# A minibinder on the surface of a 4'-phosphopantetheinyl transferase

The surface covered by this binder is built mostly from helices and loops, with aromatic side chains lying among charged and polar ones. It belongs to a 4'-phosphopantetheinyl transferase domain-containing protein from Bacillales, and the 93-residue minibinder meets it with two helices.

Target sequence: MLVGIGVDMIELASLDKMLKRNEIWIIEKVLSKKERDYCMGLQDSELRLVWIAKCFVIKEAAYKAINHLVYEKFNFLNIEFFIDDNGETNIYTSKINLKEEGIILHHSISYTSKNVIAFVTAEKLKEVKTSEN

Starting binder: HETIATLIAKGRELKIQLERLFDELLRKADEEGDERAAELAAAVAEAYFNLDEWFWQAQNLKFTETEESFRVIASDYNEIKAVADEAEDFLSQ

Here is the predicted structure of the unmutated complex.
Amino acid sequence: MLVGIGVDMIELASLDKMLKRNEIWIIEKVLSKKERDYCMGLQDSELRLVWIAKCFVIKEAAYKAINHLVYEKFNFLNIEFFIDDNGETNIYTSKINLKEEGIILHHSISYTSKNVIAFVTAEKLKEVKTSEN
Amino acid sequence: HETIATLIAKGRELKIQLERLFDELLRKADEEGDERAAELAAAVAEAYFNLDEWFWQAQNLKFTETEESFRVIASDYNEIKAVADEAEDFLSQ
Repeated sequence: MLVGIGVDMIELASLDKMLKRNEIWIIEKVLSKKERDYCMGLQDSELRLVWIAKCFVIKEAAYKAINHLVYEKFNFLNIEFFIDDNGETNIYTSKINLKEEGIILHHSISYTSKNVIAFVTAEKLKEVKTSEN
Repeated sequence: HETIATLIAKGRELKIQLERLFDELLRKADEEGDERAAELAAAVAEAYFNLDEWFWQAQNLKFTETEESFRVIASDYNEIKAVADEAEDFLSQ
């Protein structure tokens, strides 16, 4: 059952301009340590910019998809975007245990030379109950 | 009477203002070599990201608003607005 959806988009040129003026602060604000470590492993500055943009829009879109489920303060670092050992991208959240809630996040990212857009859906799995009698 | 919901509406205007202020400050810093404009551009960029998180908290709390939650949301809004006010004052000189 679909229980949430979020979308967000950022213009790469706009993000680049802000990073030129305050890169360290912005990266530390938006990116977790794991996301920063991945970013620093990228050899191309354009790849680094795109990674930061992806993290930003994924966190915005994910928040929009789940905000009705969160009753505590929630910031950029409470959502992590990472690539697992199989090369698949994943979203982790720290303020809500999605597995215990039976919620799966799905995402899709699209790019142009100018923009990065992310869609996130929150799906609640049908509860599986043990037999009661 | 101000509520978290009315502050959210003001926050949308503040976001547009911060975007304009950043572009103006950046132009002044780059074209005129104005170091104060560069410092303010950095502060406005910080305020822009702080405002995005502010929206997250405000949207989360608007349906369960209490006197305490309103005061926290309003206080955080005013801190961000103070950055915009300083930038406006600088550019008006």

All structures and changes in binding described here come from computation, not experiment. Each variant is made from the incumbent, the best design so far, and compared with it. Mutations are always in the binder, and target residues are identified as such.

## Along the second helix

Problem: Binder F63 has no consistent contact with the target. What does F63K do?

Solution: The modelled interaction gets much weaker, and no reliable binding arrangement emerges. The contacts do not explain this loss. The starting design remains the incumbent.

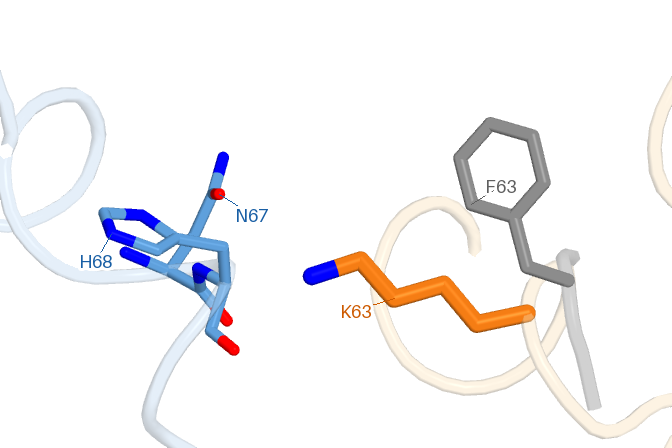
F63K is overlaid on the earlier pose near target N67 and H68, with the old side chain gray, the new one orange and target residues blue. Each close-up shows one of several predicted models, with close polar atoms joined by dashes; a bond that most other predictions lack is treated as absent in the text.

Problem: Binder E46 hydrogen-bonds to target N22 and rests against target W25. How does E46Q fare?

Solution: Its predicted effect is strongly negative, and the binder cannot be placed with confidence. Glutamine is similar in size and can still hydrogen-bond, so the carboxylate itself may matter, perhaps as a better acceptor for target N22.

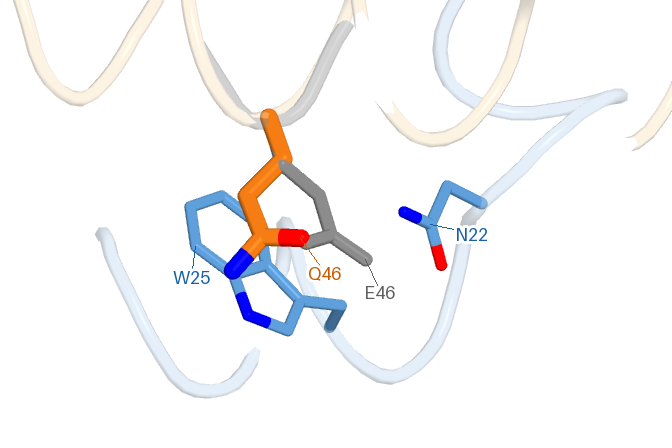
E46Q is superimposed on the earlier pose beside target N22 and W25.

Problem: Binder W56 lies among target K59, E60, Y63, F74, N75, F76 and I79, hydrogen-bonding to E60 and, through its backbone, to Y63. What follows from W56N?

Solution: This mutation is expected to hurt badly, and the pose becomes uncertain. Asparagine is probably too small to fill the space the indole occupies.

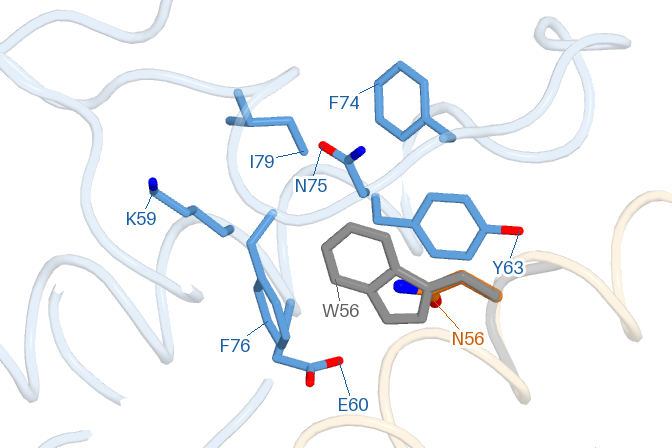
W56N is laid onto the earlier pose among target residues including E60, Y63 and F76.

Problem: Binder E53 forms a salt bridge with target K29, touches target N75 and F76, and hydrogen-bonds to the latter's backbone. What is the effect of E53D?

Solution: The modelled interaction becomes far weaker, with no dependable pose. Aspartate keeps the charge but is a methylene shorter, so it likely cannot reach both the lysine and the backbone.

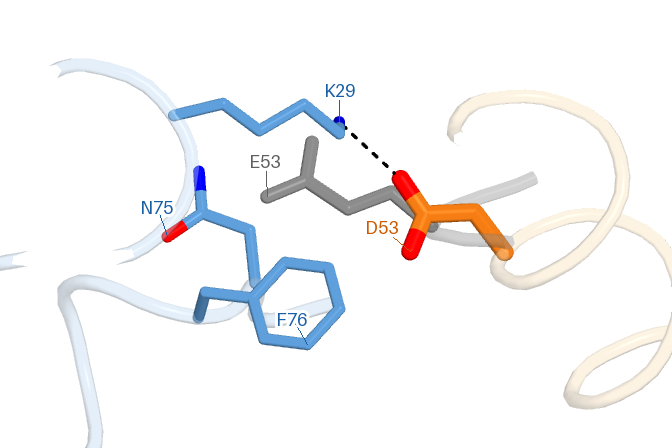
E53D is shown with target K29, N75 and F76.

Problem: Binder W56 sits among target aromatic rings and donates a hydrogen bond to target E60. How does W56R compare?

Solution: The predicted effect is again strongly negative, and the complex is poorly defined. Arginine could in principle pair with target E60, but it probably cannot replace the broad nonpolar face of tryptophan.

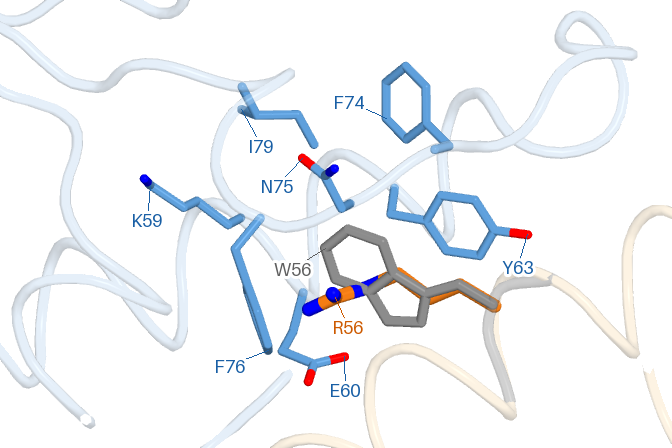
W56R is overlaid on the earlier pose near target K59, E60, Y63 and F74.

Problem: Binder F49 nestles against target M18, W25, I26, V30 and F56. What happens with F49W?

Solution: The swap is expected to hurt greatly, and it yields no trustworthy pose. This hydrophobic pocket may have room for a phenyl ring but not for the larger indole.

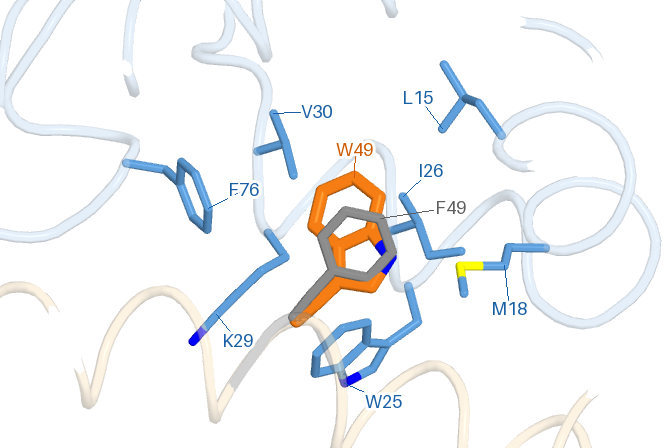
F49W is superimposed on the earlier pose amid target M18, W25, I26 and V30.

Problem: Binder E46 meets both the amide of target N22 and the ring of target W25. What does E46F bring?

Solution: A much weaker modelled interaction results, without a settled pose. Phenylalanine cannot make the side-chain hydrogen bond, and any aromatic packing apparently fails to compensate.

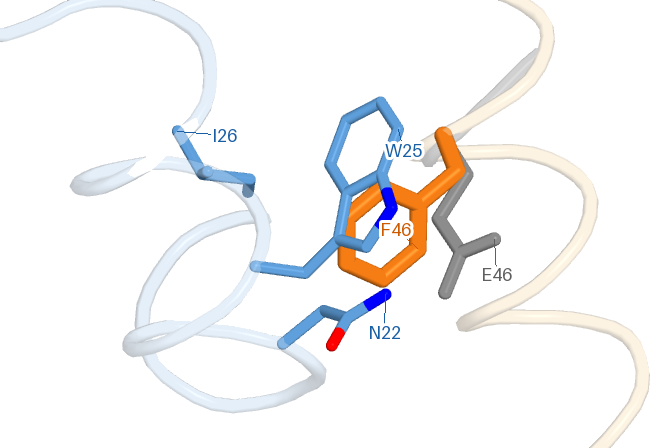
E46F is laid onto the earlier pose by target N22, W25 and I26.

Problem: Binder A29, on the first helix, grazes target R21, while binder E46 contacts target N22 and W25. How does A29D+E46T fare?

Solution: The predicted effect is negative, and the binder's placement is unclear. Threonine may be too short to reach target N22, but this variant cannot separate the two mutations.

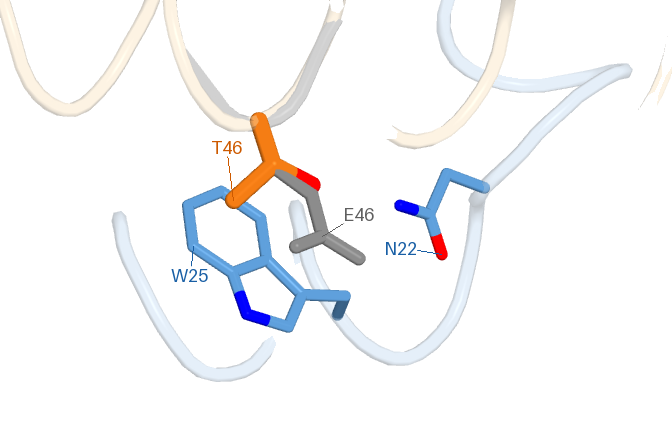
E46T is overlaid on the earlier pose next to target N22 and W25.

Problem: Binder W56 has hydrophobic neighbours that include target F74, F76 and I79. What is expected of W56I?

Solution: It is expected to hurt severely, and no convincing pose is found. Hydrophobicity alone seems insufficient. Together with asparagine and arginine, isoleucine suggests that the site favors a large, flat ring bearing a hydrogen-bond donor.

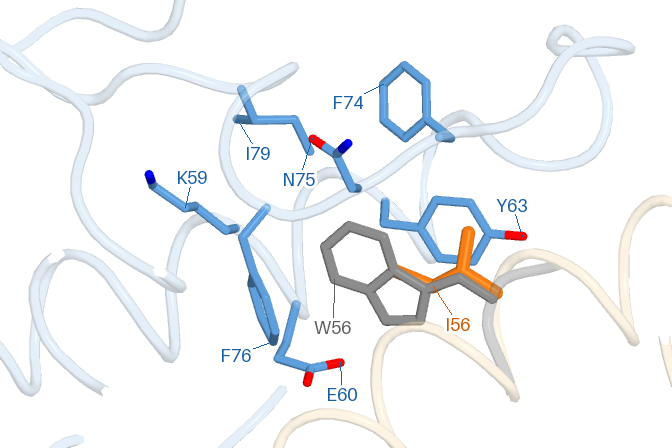
W56I is superimposed on the earlier pose near target Y63, F74, F76 and I79.

Problem: Binder Q57 lies along target K73 and hydrogen-bonds to the backbone of target F74. What does Q57L do?

Solution: The modelled interaction gets far weaker, leaving the pose in doubt. Leucine cannot make that hydrogen bond, and its branched, nonpolar end may also fit poorly against this loop.

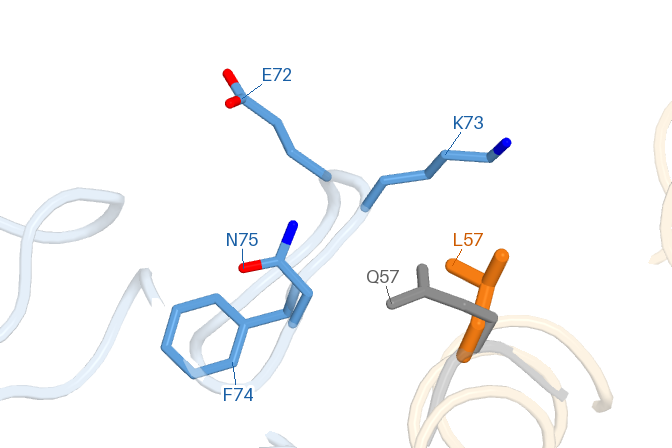
Q57L is laid onto the earlier pose alongside target E72, K73, F74 and N75.

Problem: Binder D52 sits close to target E60, which carries the same charge. What comes of D52L?

Solution: The predicted effect is strongly positive, and this variant becomes the incumbent. L52 now packs against target F56. The gain probably combines relief of charge repulsion with a new hydrophobic contact.

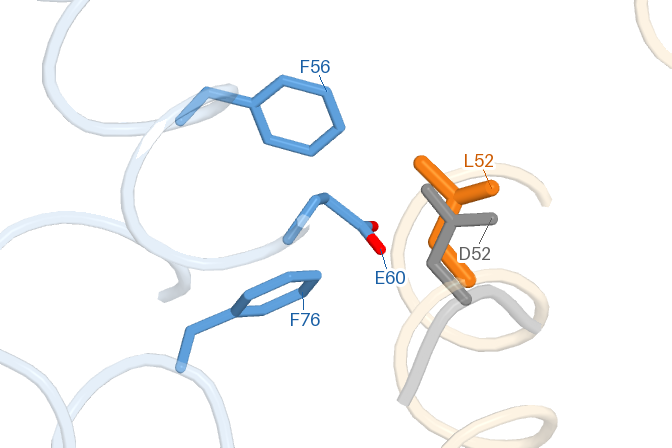
D52L is shown with target F56, E60 and F76.

## The flanks of the interface

Problem: In the incumbent, binder E46 contacts target N22 and W25, and binder N60 hydrogen-bonds to target Y63. How does E46L+N60H compare?

Solution: The pair is expected to hurt a great deal and is dropped. L46 only brushes target N22 and W25, H60 leans on target Y71, and binder F22 loses contact with target R21. The lost hydrogen bonds are plausible causes, though neither mutation is isolated here.

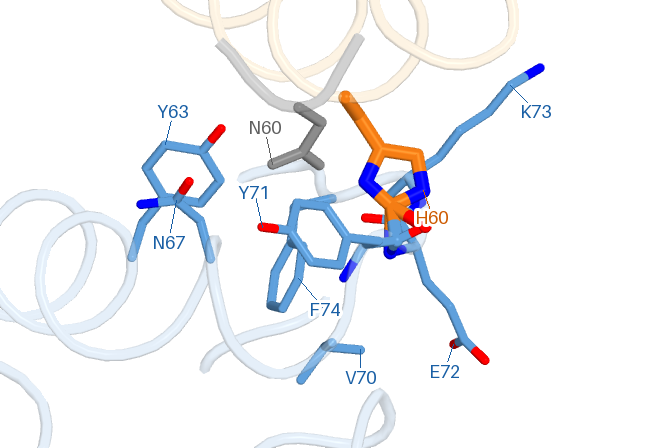
N60H appears among target residues including Y63, V70, Y71 and E72.

Problem: Binder F22 rests on target K17, M18 and R21, while binder N60 bonds to target Y63. What results from F22Y+N60S?

Solution: The modelled interaction is about unchanged, so the incumbent stays. Y22 touches target K17 and M18 and hydrogen-bonds to their backbones, S60 bonds to the backbone of target V70, and binder D23 gains a salt bridge with target K17. These new polar contacts may merely offset the lost ones and the cost of displacing water.

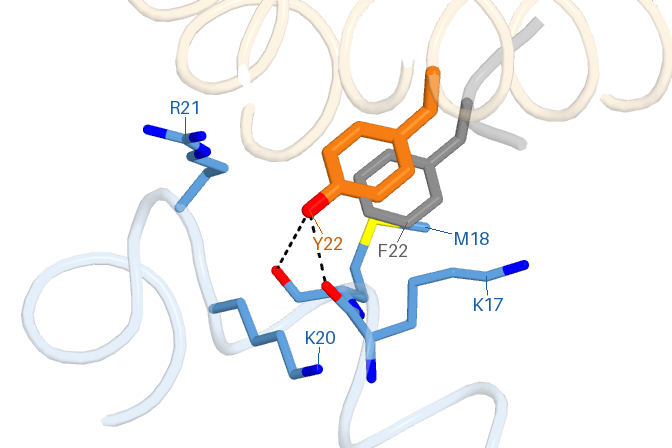
F22Y is shown beside target K17, M18, K20 and R21.

Problem: Binder N60 hydrogen-bonds to target Y63, and binder F63 has no stable partner on the target. What does N60R+F63K do?

Solution: The modelled interaction gets stronger, and both mutations join D52L in the incumbent. R60 stretches along target V70, Y71, E72 and K73, hydrogen-bonding to the backbone of E72, while K63 bonds to the backbone of target N67. Long hydrogen-bond donors plausibly suit these backbone carbonyls. Since F63K alone is predicted to hurt the starting design badly, its effect seems to depend on context, and neither mutation can take sole credit.

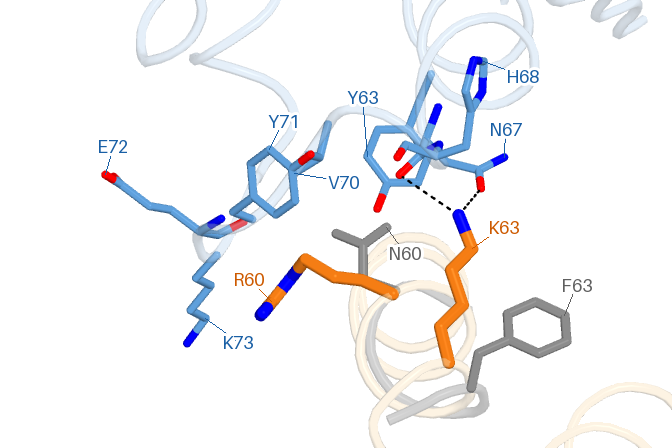
N60R+F63K is shown with target N67, V70, Y71, E72 and K73.

Problem: Binder E46 still hydrogen-bonds to target N22 and touches target W25. What does E46L do alone in this incumbent?

Solution: Its predicted effect is strongly negative, so E46 is kept. L46 scarcely reaches either partner, although binder F49 gains a contact with target K29. As with the other replacements here, losing the carboxylate is the likely cost.

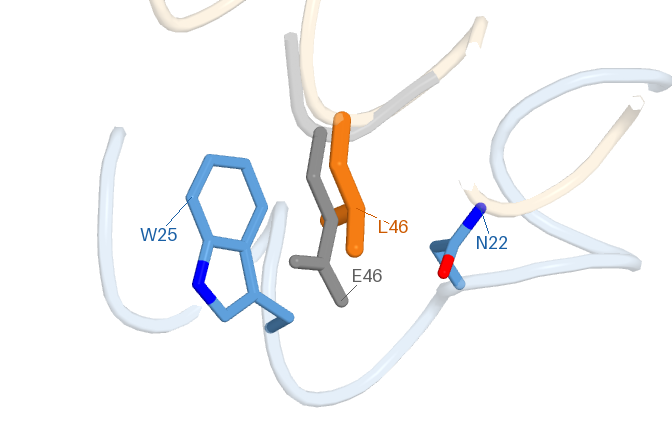
E46L appears next to target N22 and W25.

## The first helix and the target's loop edge

Problem: Binder L26 lies against target K17 and R21. How does L26D fare?

Solution: This mutation is expected to help, and it is carried into the incumbent. D26 forms a salt bridge and a backbone hydrogen bond with target R21, which also gains a contact with binder A41. This basic patch probably suits an acid better than a hydrocarbon.

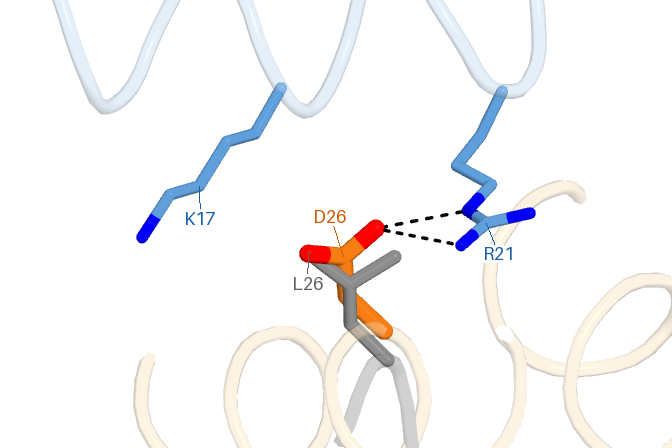
L26D is shown with target K17 and R21.

Problem: Binder Q57 retains its contact with target K73 and its hydrogen bond to the backbone of target F74. What follows from Q57T?

Solution: The predicted effect is roughly neutral, and the incumbent keeps Q57. T57 only skims target K73 and lacks the hydrogen bond, so that bond seems dispensable in this background. The loss with Q57L may therefore reflect leucine's shape or a less tolerant starting design.

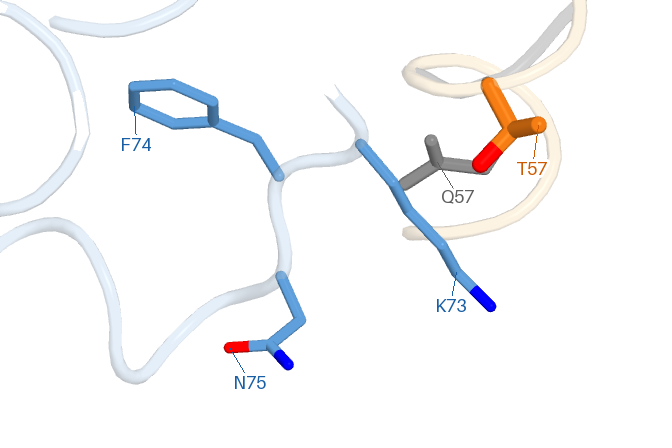
Q57T appears beside target K73, F74 and N75.

## The whole interface

The best design carries L26D+D52L+N60R+F63K. Its modelled interaction is far stronger than that of the starting binder, and its interface is predicted with confidence.

Final binder: HETIATLIAKGRELKIQLERLFDELDRKADEEGDERAAELAAAVAEAYFNLLEWFWQAQRLKKTETEESFRVIASDYNEIKAVADEAEDFLSQ

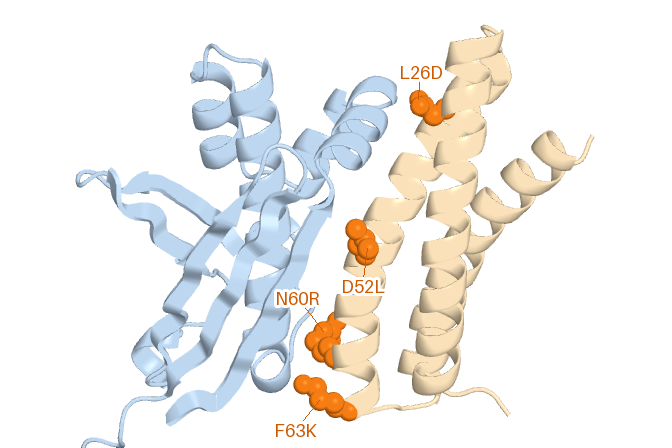
The final complex shows the target in pale blue and the binder in pale orange, with side chains that differ from the start as orange spheres.

The predictions favor a second helix anchored by two aromatics: F49 in the pocket of target W25, I26, V30 and F56, and W56 among target E60, Y63, F74 and F76. They also favor full-length glutamates, E46 facing target N22 and E53 bridging target K29 and the backbone of target F76.

Around this core, the modelled preference is for leucine at binder position 52 against target F56, aspartate at 26 against target R21, and arginine and lysine together at 60 and 63, reaching the target's backbone. Binder positions 22 and 57 appear to allow some variation, depending on the replacement and its background.

The predictions argue against placing an acid at position 52 near target E60, enlarging binder F49, shortening binder E53, or replacing binder E46 or W56. Even a chemically conservative swap in this core can be expected to hurt badly.